# Side-chain replacements in a minibinder against a DUF3471 protein

The target was a DUF3471 domain-containing protein from Pontibacter aydingkolensis.

Target sequence: MRTNATQLARYAGEYQVAPKMSFIVKVNGSQLFVEAPGQDKFEVFPEAEDKLFVKVAPAQVTFEKDENGQIAKMNLHHGGRAMPAKKIN

Starting binder: DDYDGNPNVGAPVRYRVSGADGLPVDEVIEFLFATYKETDDSITVNAIFVLKKPVKSVTIEFVFNGKSVDKTVTLKPDDTAGKVSFTAKKNN

In silico complex, binder last:
Amino acid sequence: MRTNATQLARYAGEYQVAPKMSFIVKVNGSQLFVEAPGQDKFEVFPEAEDKLFVKVAPAQVTFEKDENGQIAKMNLHHGGRAMPAKKIN
Amino acid sequence: DDYDGNPNVGAPVRYRVSGADGLPVDEVIEFLFATYKETDDSITVNAIFVLKKPVKSVTIEFVFNGKSVDKTVTLKPDDTAGKVSFTAKKNN
């Protein structure tokens, strides 16, 4: 299962977009949620390997791996732009 | 793209940065992103923005059913991001 709970757990963590601003990615069972500071969390849904889509915005999230195969970065794709966020924990 | 125009084609409420302390928006705003939450009678938009440099305020314009509302966020000198919400009634 490419998007089972174990694979989703690999995405969990804190992804920094700017000083003092991070998206928090959390797993709850078979669901993956993204939370910005002071916002309600929103669910993301698997679309392809390391690519998920957002239902409450015209947006997608991709995850990138480092040389060791570990998730190192998230990109939030919105409005034809991608905002990179580095995993910091 | 998202900073001076309409990044949210197809969204139930449109939004854009309409003011950035009198500076060009592209000079101030690194990223603008919003989600919405819809109920039977309302739509709430939660927007965040990331700053390229410090400013005293940012104004976000929200448009629903052709009606425009500005929301101004006051920022502290060390703020690097901000947030704002807008709620609209669907069929009043």

All structures and binding outcomes here were computed predictions, and none was measured experimentally.

## 1. I48L+T80S

I48L+T80S left the modelled interaction about as strong as in the starting design, which remained the current lead. On the binder's third strand, leucine covered target M21 and F23 just as isoleucine had. In a loop, T80 had touched target P19 and hydrogen-bonded to its backbone, whereas serine only grazed target A18 and P19, at no evident cost.

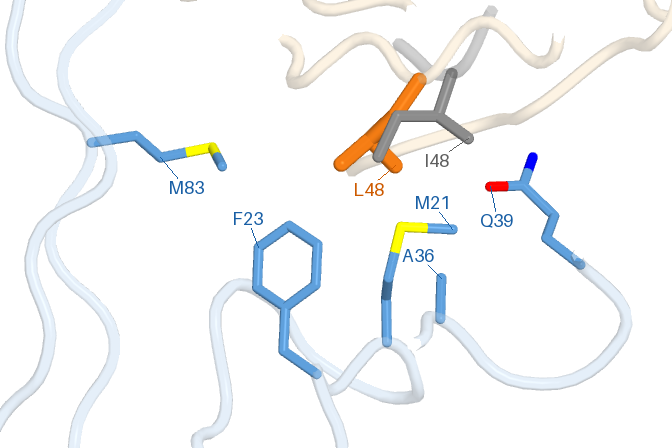
I48L near target M21 and F23, with the old side chain gray, the new one orange and target residues blue. Only one of the repeated predictions is pictured each time, with dashes for its possible hydrogen bonds; a bond that most other predictions lack is treated as absent in the text.

## 2. D78E

With D78E, the modelled interaction was essentially unchanged, and the current lead stood. The binder's loop aspartate had formed a salt bridge with target K20. Glutamate kept the charge but found no lasting partner, suggesting that this particular bridge contributed little.

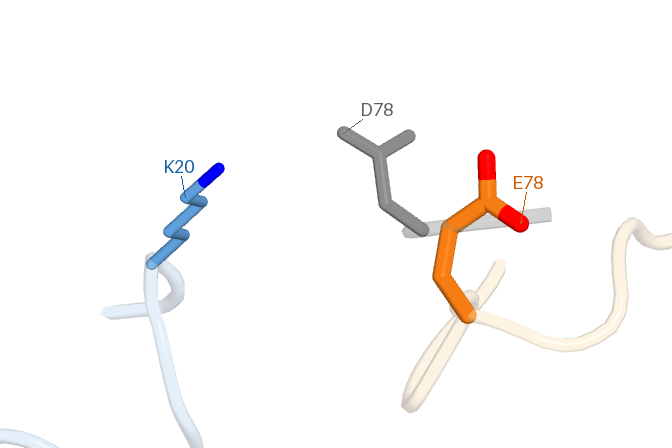
D78E beside target K20.

## 3. F33D+V50I

F33D+V50I made the modelled interaction much weaker and was discarded. F33, on the binder's second strand, had nestled among target F42, A57, L76 and H78, while V50, on the third, skimmed target V17, A18 and M21. The variant could not be placed reliably. Burying a carboxylate in a largely nonpolar site is costly and was a plausible cause, although V50I was not tested separately.

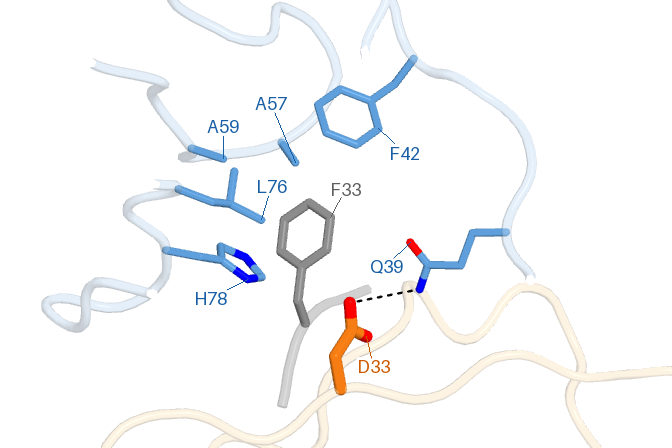
F33D with target F42, A57, L76 and H78.

## 4. F33N+A47Q

The modelled interaction also weakened sharply with F33N+A47Q, which was dropped. Asparagine carried no charge but still lacked the broad nonpolar face of the binder's F33. Glutamine added bulk on the third strand, where A47 had just reached target Q39. The binding geometry was uncertain, and either replacement could have been responsible.

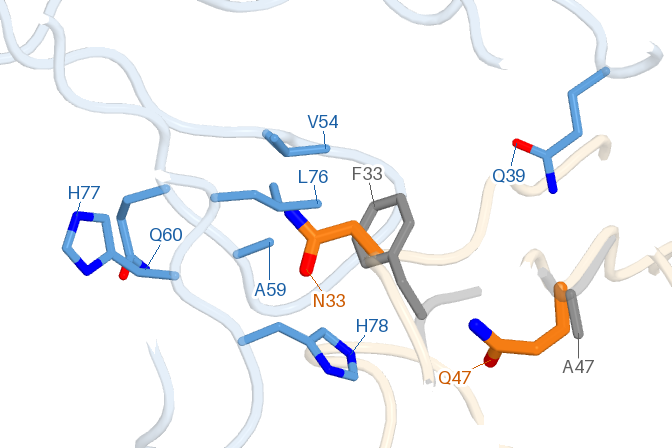
F33N+A47Q laid onto the earlier design's pose, near target Q39, L76 and H78.

## 5. F31Y+F33Y

F31Y+F33Y gave a weaker modelled interaction and was not kept. The binder's F31 had rested against target L76 and M83, adjoining the site filled by F33. Both rings survived, yet the variant had no dependable placement. One or both added hydroxyls may have lacked room or a hydrogen-bond partner on this greasy surface.

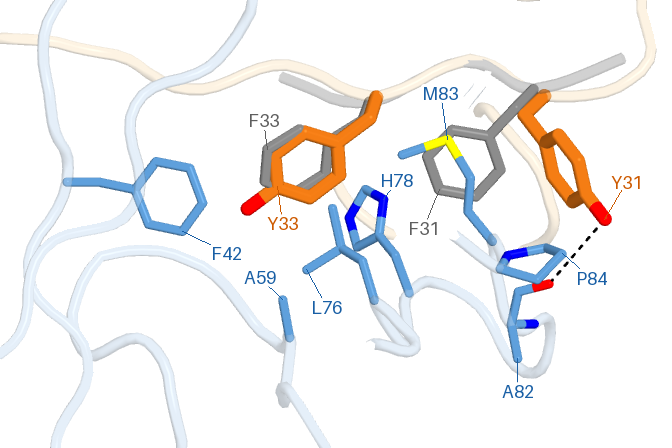
F31Y+F33Y among target F42, L76, H78 and M83.

## 6. F31L+A47V

F31L+A47V weakened the modelled interaction, so the current lead stayed. Both replacements were nonpolar, but leucine may have covered target L76 and M83 less well than a flat ring, or branched valine may have fitted poorly near target Q39. The predicted arrangement was too uncertain to distinguish these ideas.

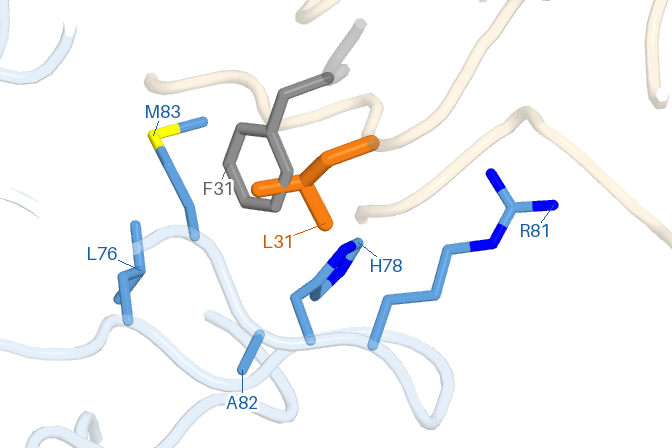
F31L near target L76 and M83.

## 7. D1E+S42E

The modelled interaction held level with D1E+S42E, which was not adopted. D1, at the binder's tip, had only brushed target R81, and S42, on the third strand, had no persistent partner. Neither glutamate engaged the target, consistent with both positions being peripheral.

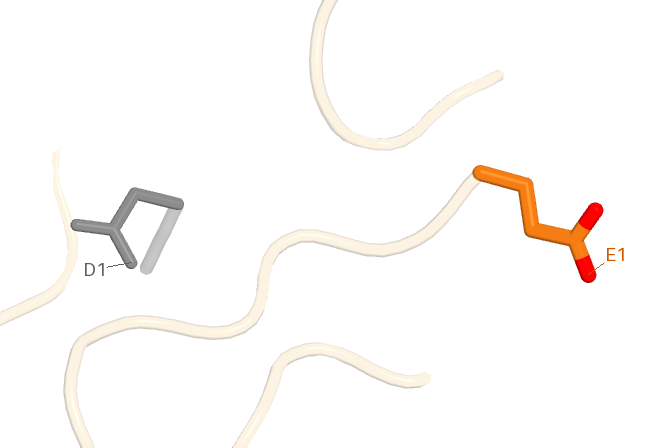
D1E, with the old binder laid onto the new pose and no target residue close enough to draw.

## 8. D2L+I48F

D2L+I48F made little difference to the modelled interaction and was set aside. Leucine gave up the hydrogen bond from the binder's loop residue D2 to target H78. Phenylalanine at 48 met target P37 instead of M21 and F23. Elsewhere, binder F33 reached target A59, while binder Y36 lost its packing against target V56. These gains and losses may have cancelled.

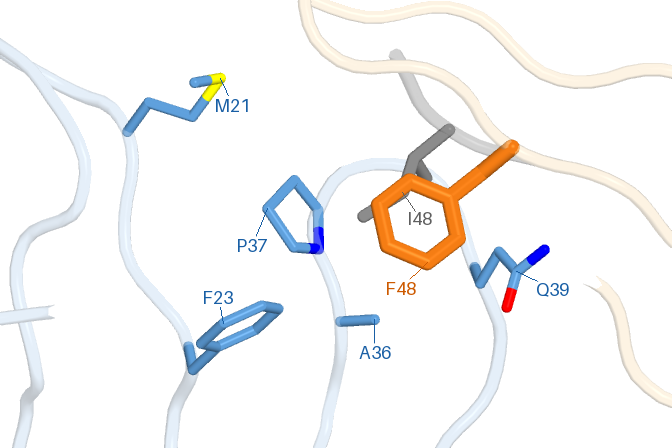
I48F with target M21, F23 and P37.

## 9. V9P+S85T

V9P+S85T made the modelled interaction much stronger and became the current lead. On the binder's sixth strand, S85 had lacked a regular partner, but threonine hydrogen-bonded to target Q39. Neither valine nor proline at loop position 9 engaged the target, though proline may have stiffened the loop.

The binder's second strand also gained contacts: the E30 backbone bonded to target R81, F31 reached target H78, and F33 reached target A59. Binder Y15 and T80 lost their hydrogen bonds to target H78 and P19, respectively. Better overall seating was a reasonable explanation, but neither replacement could be credited alone.

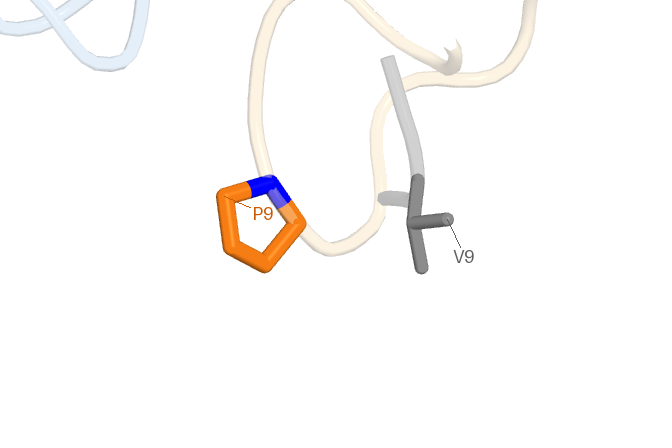
V9P, with the old binder laid onto the new pose and no target residue near enough to show.

## 10. L32Y+T85Q

A much weaker modelled interaction followed L32Y+T85Q, and both replacements were rejected. On the binder's second strand, tyrosine preserved the backbone hydrogen bond from position 32 to target H78. The longer glutamine at 85 lost threonine's bond to target Q39 and merely skirted target G38. Binder Y36 also lost its backbone bond to target V56, and binder K37 and N46 lost contacts with target D40. New links from binder D26 to target R81 and binder N46 to target Q39 apparently did not compensate.

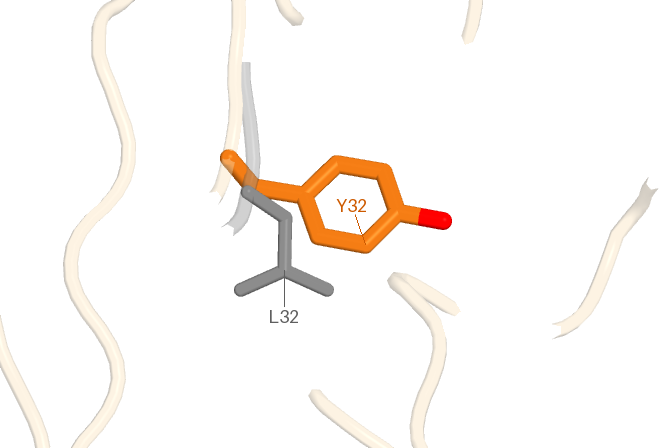
L32Y, with no target residue close enough to draw.

## 11. T35M+K76D

T35M+K76D weakened the modelled interaction, and the pair was not retained. On the binder's second strand, T35 had fitted against target F42 and V56; methionine touched target Q39 and F42 instead. Aspartate at loop position 76 removed a positive charge near target K20 but formed no stable contact. Binder L32, Y36 and N46 lost hydrogen bonds to target H78, V56 and D40, respectively, despite extra packing by binder F31 and I48. The long methionine may have unsettled the strand.

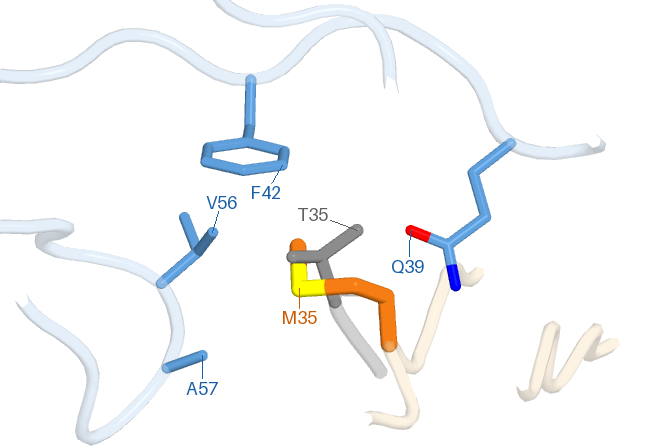
T35M near target Q39, F42 and V56.

## 12. F33V+N46L

With F33V+N46L, the modelled interaction became far weaker, and the variant was abandoned. Valine offered much less surface than the binder's F33 for the site around target F42 and L76. On the third strand, leucine could not reproduce the side-chain hydrogen bonding of N46, which had touched target Q39 and bonded to target D40. No trustworthy arrangement emerged, so both explanations remained tentative.

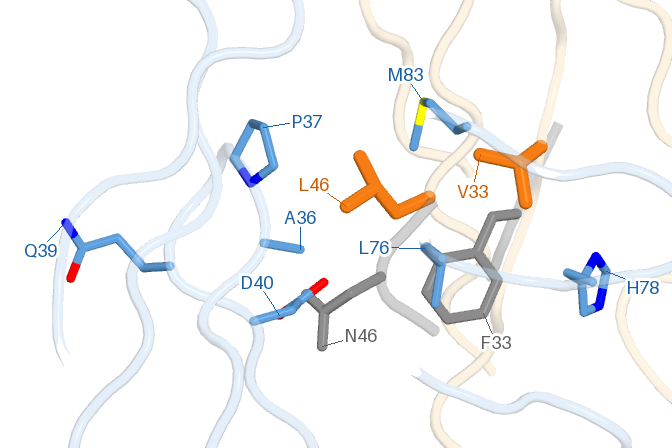
F33V+N46L with target Q39, D40, L76 and H78.

## 13. Y15I

Y15I had no appreciable effect on the modelled interaction and was not carried forward. This tyrosine on the binder's first strand now only brushed target H78, and isoleucine made no sustained contact. Binder F31 gained target A82, and binder N46 bonded to the backbone of target D40. The backbone bond between binder Y36 and target V56 disappeared, so losing it did not always bring a penalty.

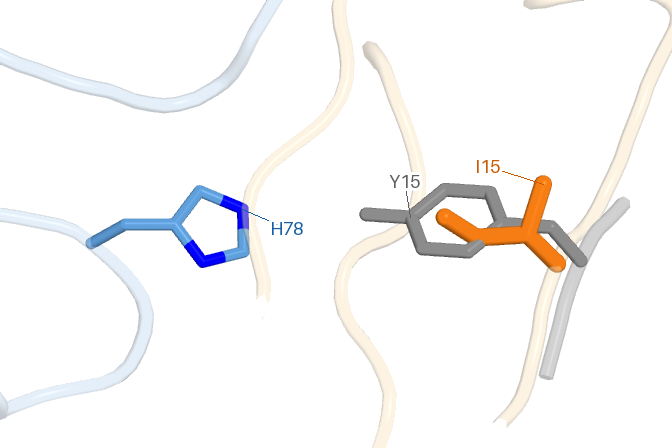
Y15I beside target H78.

## 14. K76D

K76D alone strengthened the modelled interaction and joined the current lead. The binder's lysine had sat near target K20, positive against positive, whereas aspartate formed a salt bridge with it. Turning repulsion into attraction probably explained the gain. Binder F31 also reached target A82, while binder L32 lost its backbone bond to target H78. Since variant 11 came from the same lead, this result implicated T35M in that earlier decline.

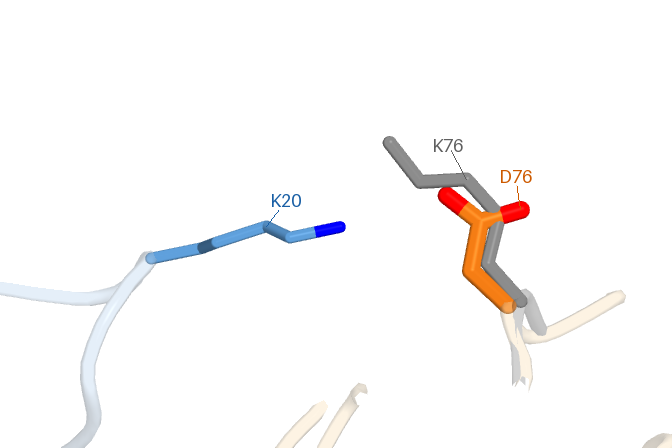
K76D beside target K20.

## 15. N8L

The modelled interaction stayed about the same with N8L, so the current lead was retained. The binder's loop asparagine had no consistent partner, while leucine lay against target V56. Binder L32 regained its bond to target H78, but binder E30 lost a salt bridge with target R81. An added hydrophobic contact did not guarantee a net benefit.

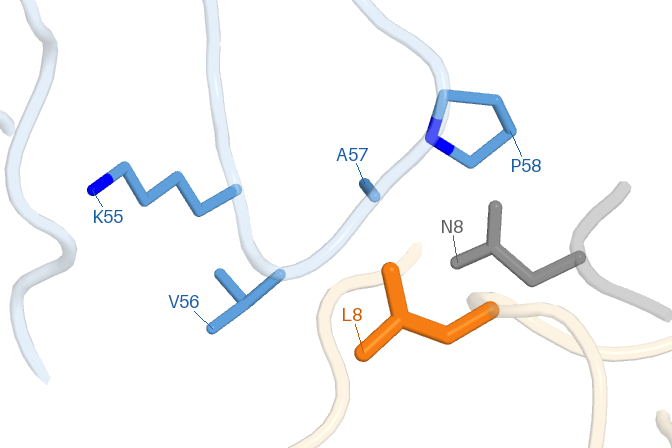
N8L near target K55, V56, A57 and P58.

## 16. G5Q+I48V

G5Q+I48V produced a stronger modelled interaction and became the current lead. Glutamine lightly touched target P58 from a binder loop position where glycine had made no lasting contact, and nearby binder P7 settled against target A57. The smaller valine at 48 kept isoleucine's contact with target F23, while binder E30 lost its salt bridge to target R81. A better-seated loop or an easier fit at 48 might have helped, but the two were not separated.

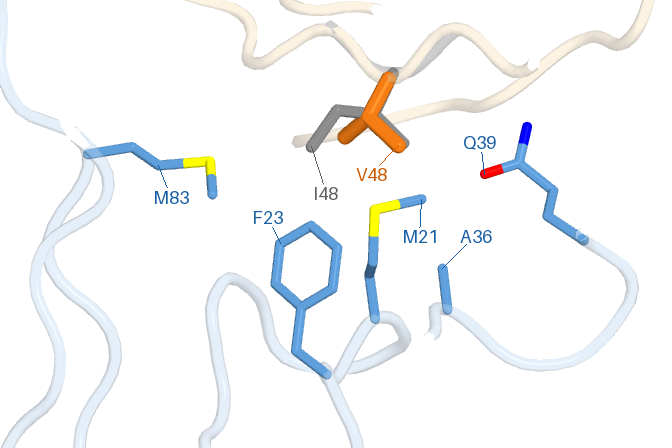
I48V near target M21 and F23.

## 17. A34Q+A47S

A34Q+A47S greatly weakened the modelled interaction and was discarded. On the binder's second strand, glutamine grazed target V56 and A57 as alanine had, and serine at 47 kept the backbone hydrogen bond to target Q39. The contacts did not explain the decline.

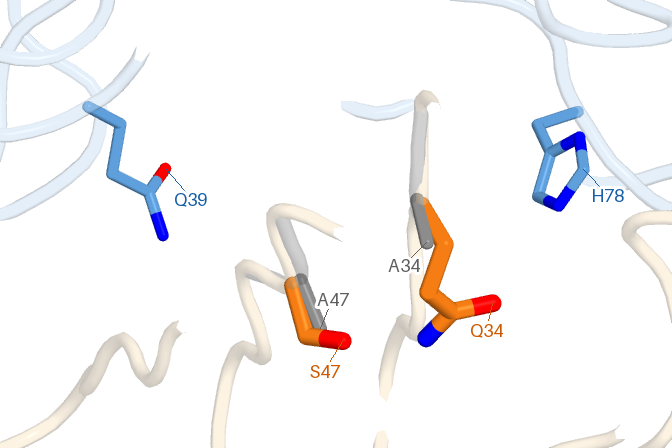
A34Q+A47S with target Q39 and H78.

## What the predictions favored

The best design carried G5Q+V9P+I48V+K76D+S85T. Its interface was confidently predicted, and its modelled interaction was much stronger than at the start.

Final binder: DDYDQNPNPGAPVRYRVSGADGLPVDEVIEFLFATYKETDDSITVNAVFVLKKPVKSVTIEFVFNGKSVDKTVTLDPDDTAGKVTFTAKKNN

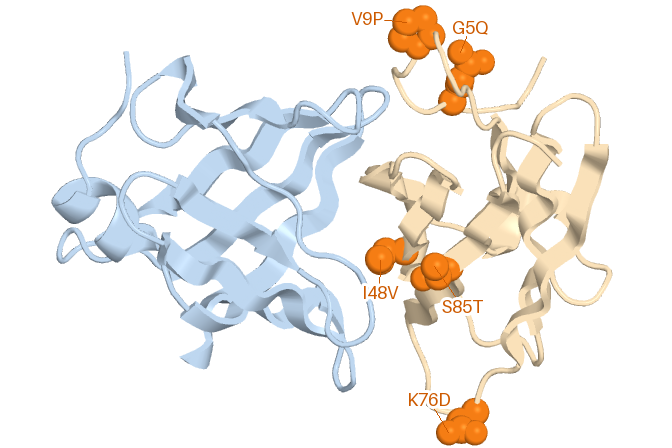
The final complex, with the target pale blue, the binder pale orange and side chains that differ from the start as orange spheres.

The predictions favored phenylalanines at binder positions 31 and 33, together covering target F42, A57, A59, L76, H78, R81, A82 and M83. Every variant that replaced either had a weaker modelled interaction, although each carried two replacements. Compact threonine suited binder position 35, against target F42 and V56. Binder position 48, by target F23, tolerated several nonpolar side chains, with valine in the best design.

Around this core, the models favored negative charge facing target K20, especially at binder position 76, joined by D78 and D79. Binder K37 and N46 supplied charged and polar partners for target D40. The backbone of binder Y36 bonded to target V56, and those of binder A47 and V84 to target Q39. Binder P9 and T85 arrived together with the large gain, though the T85 hydrogen bond was not evident in the final model.

The predictions argued against smaller or more polar side chains at binder positions 31 and 33, methionine at 35, and lysine facing target K20. More tentatively, they favored keeping alanine at binder position 47, since every pair that enlarged it fared worse.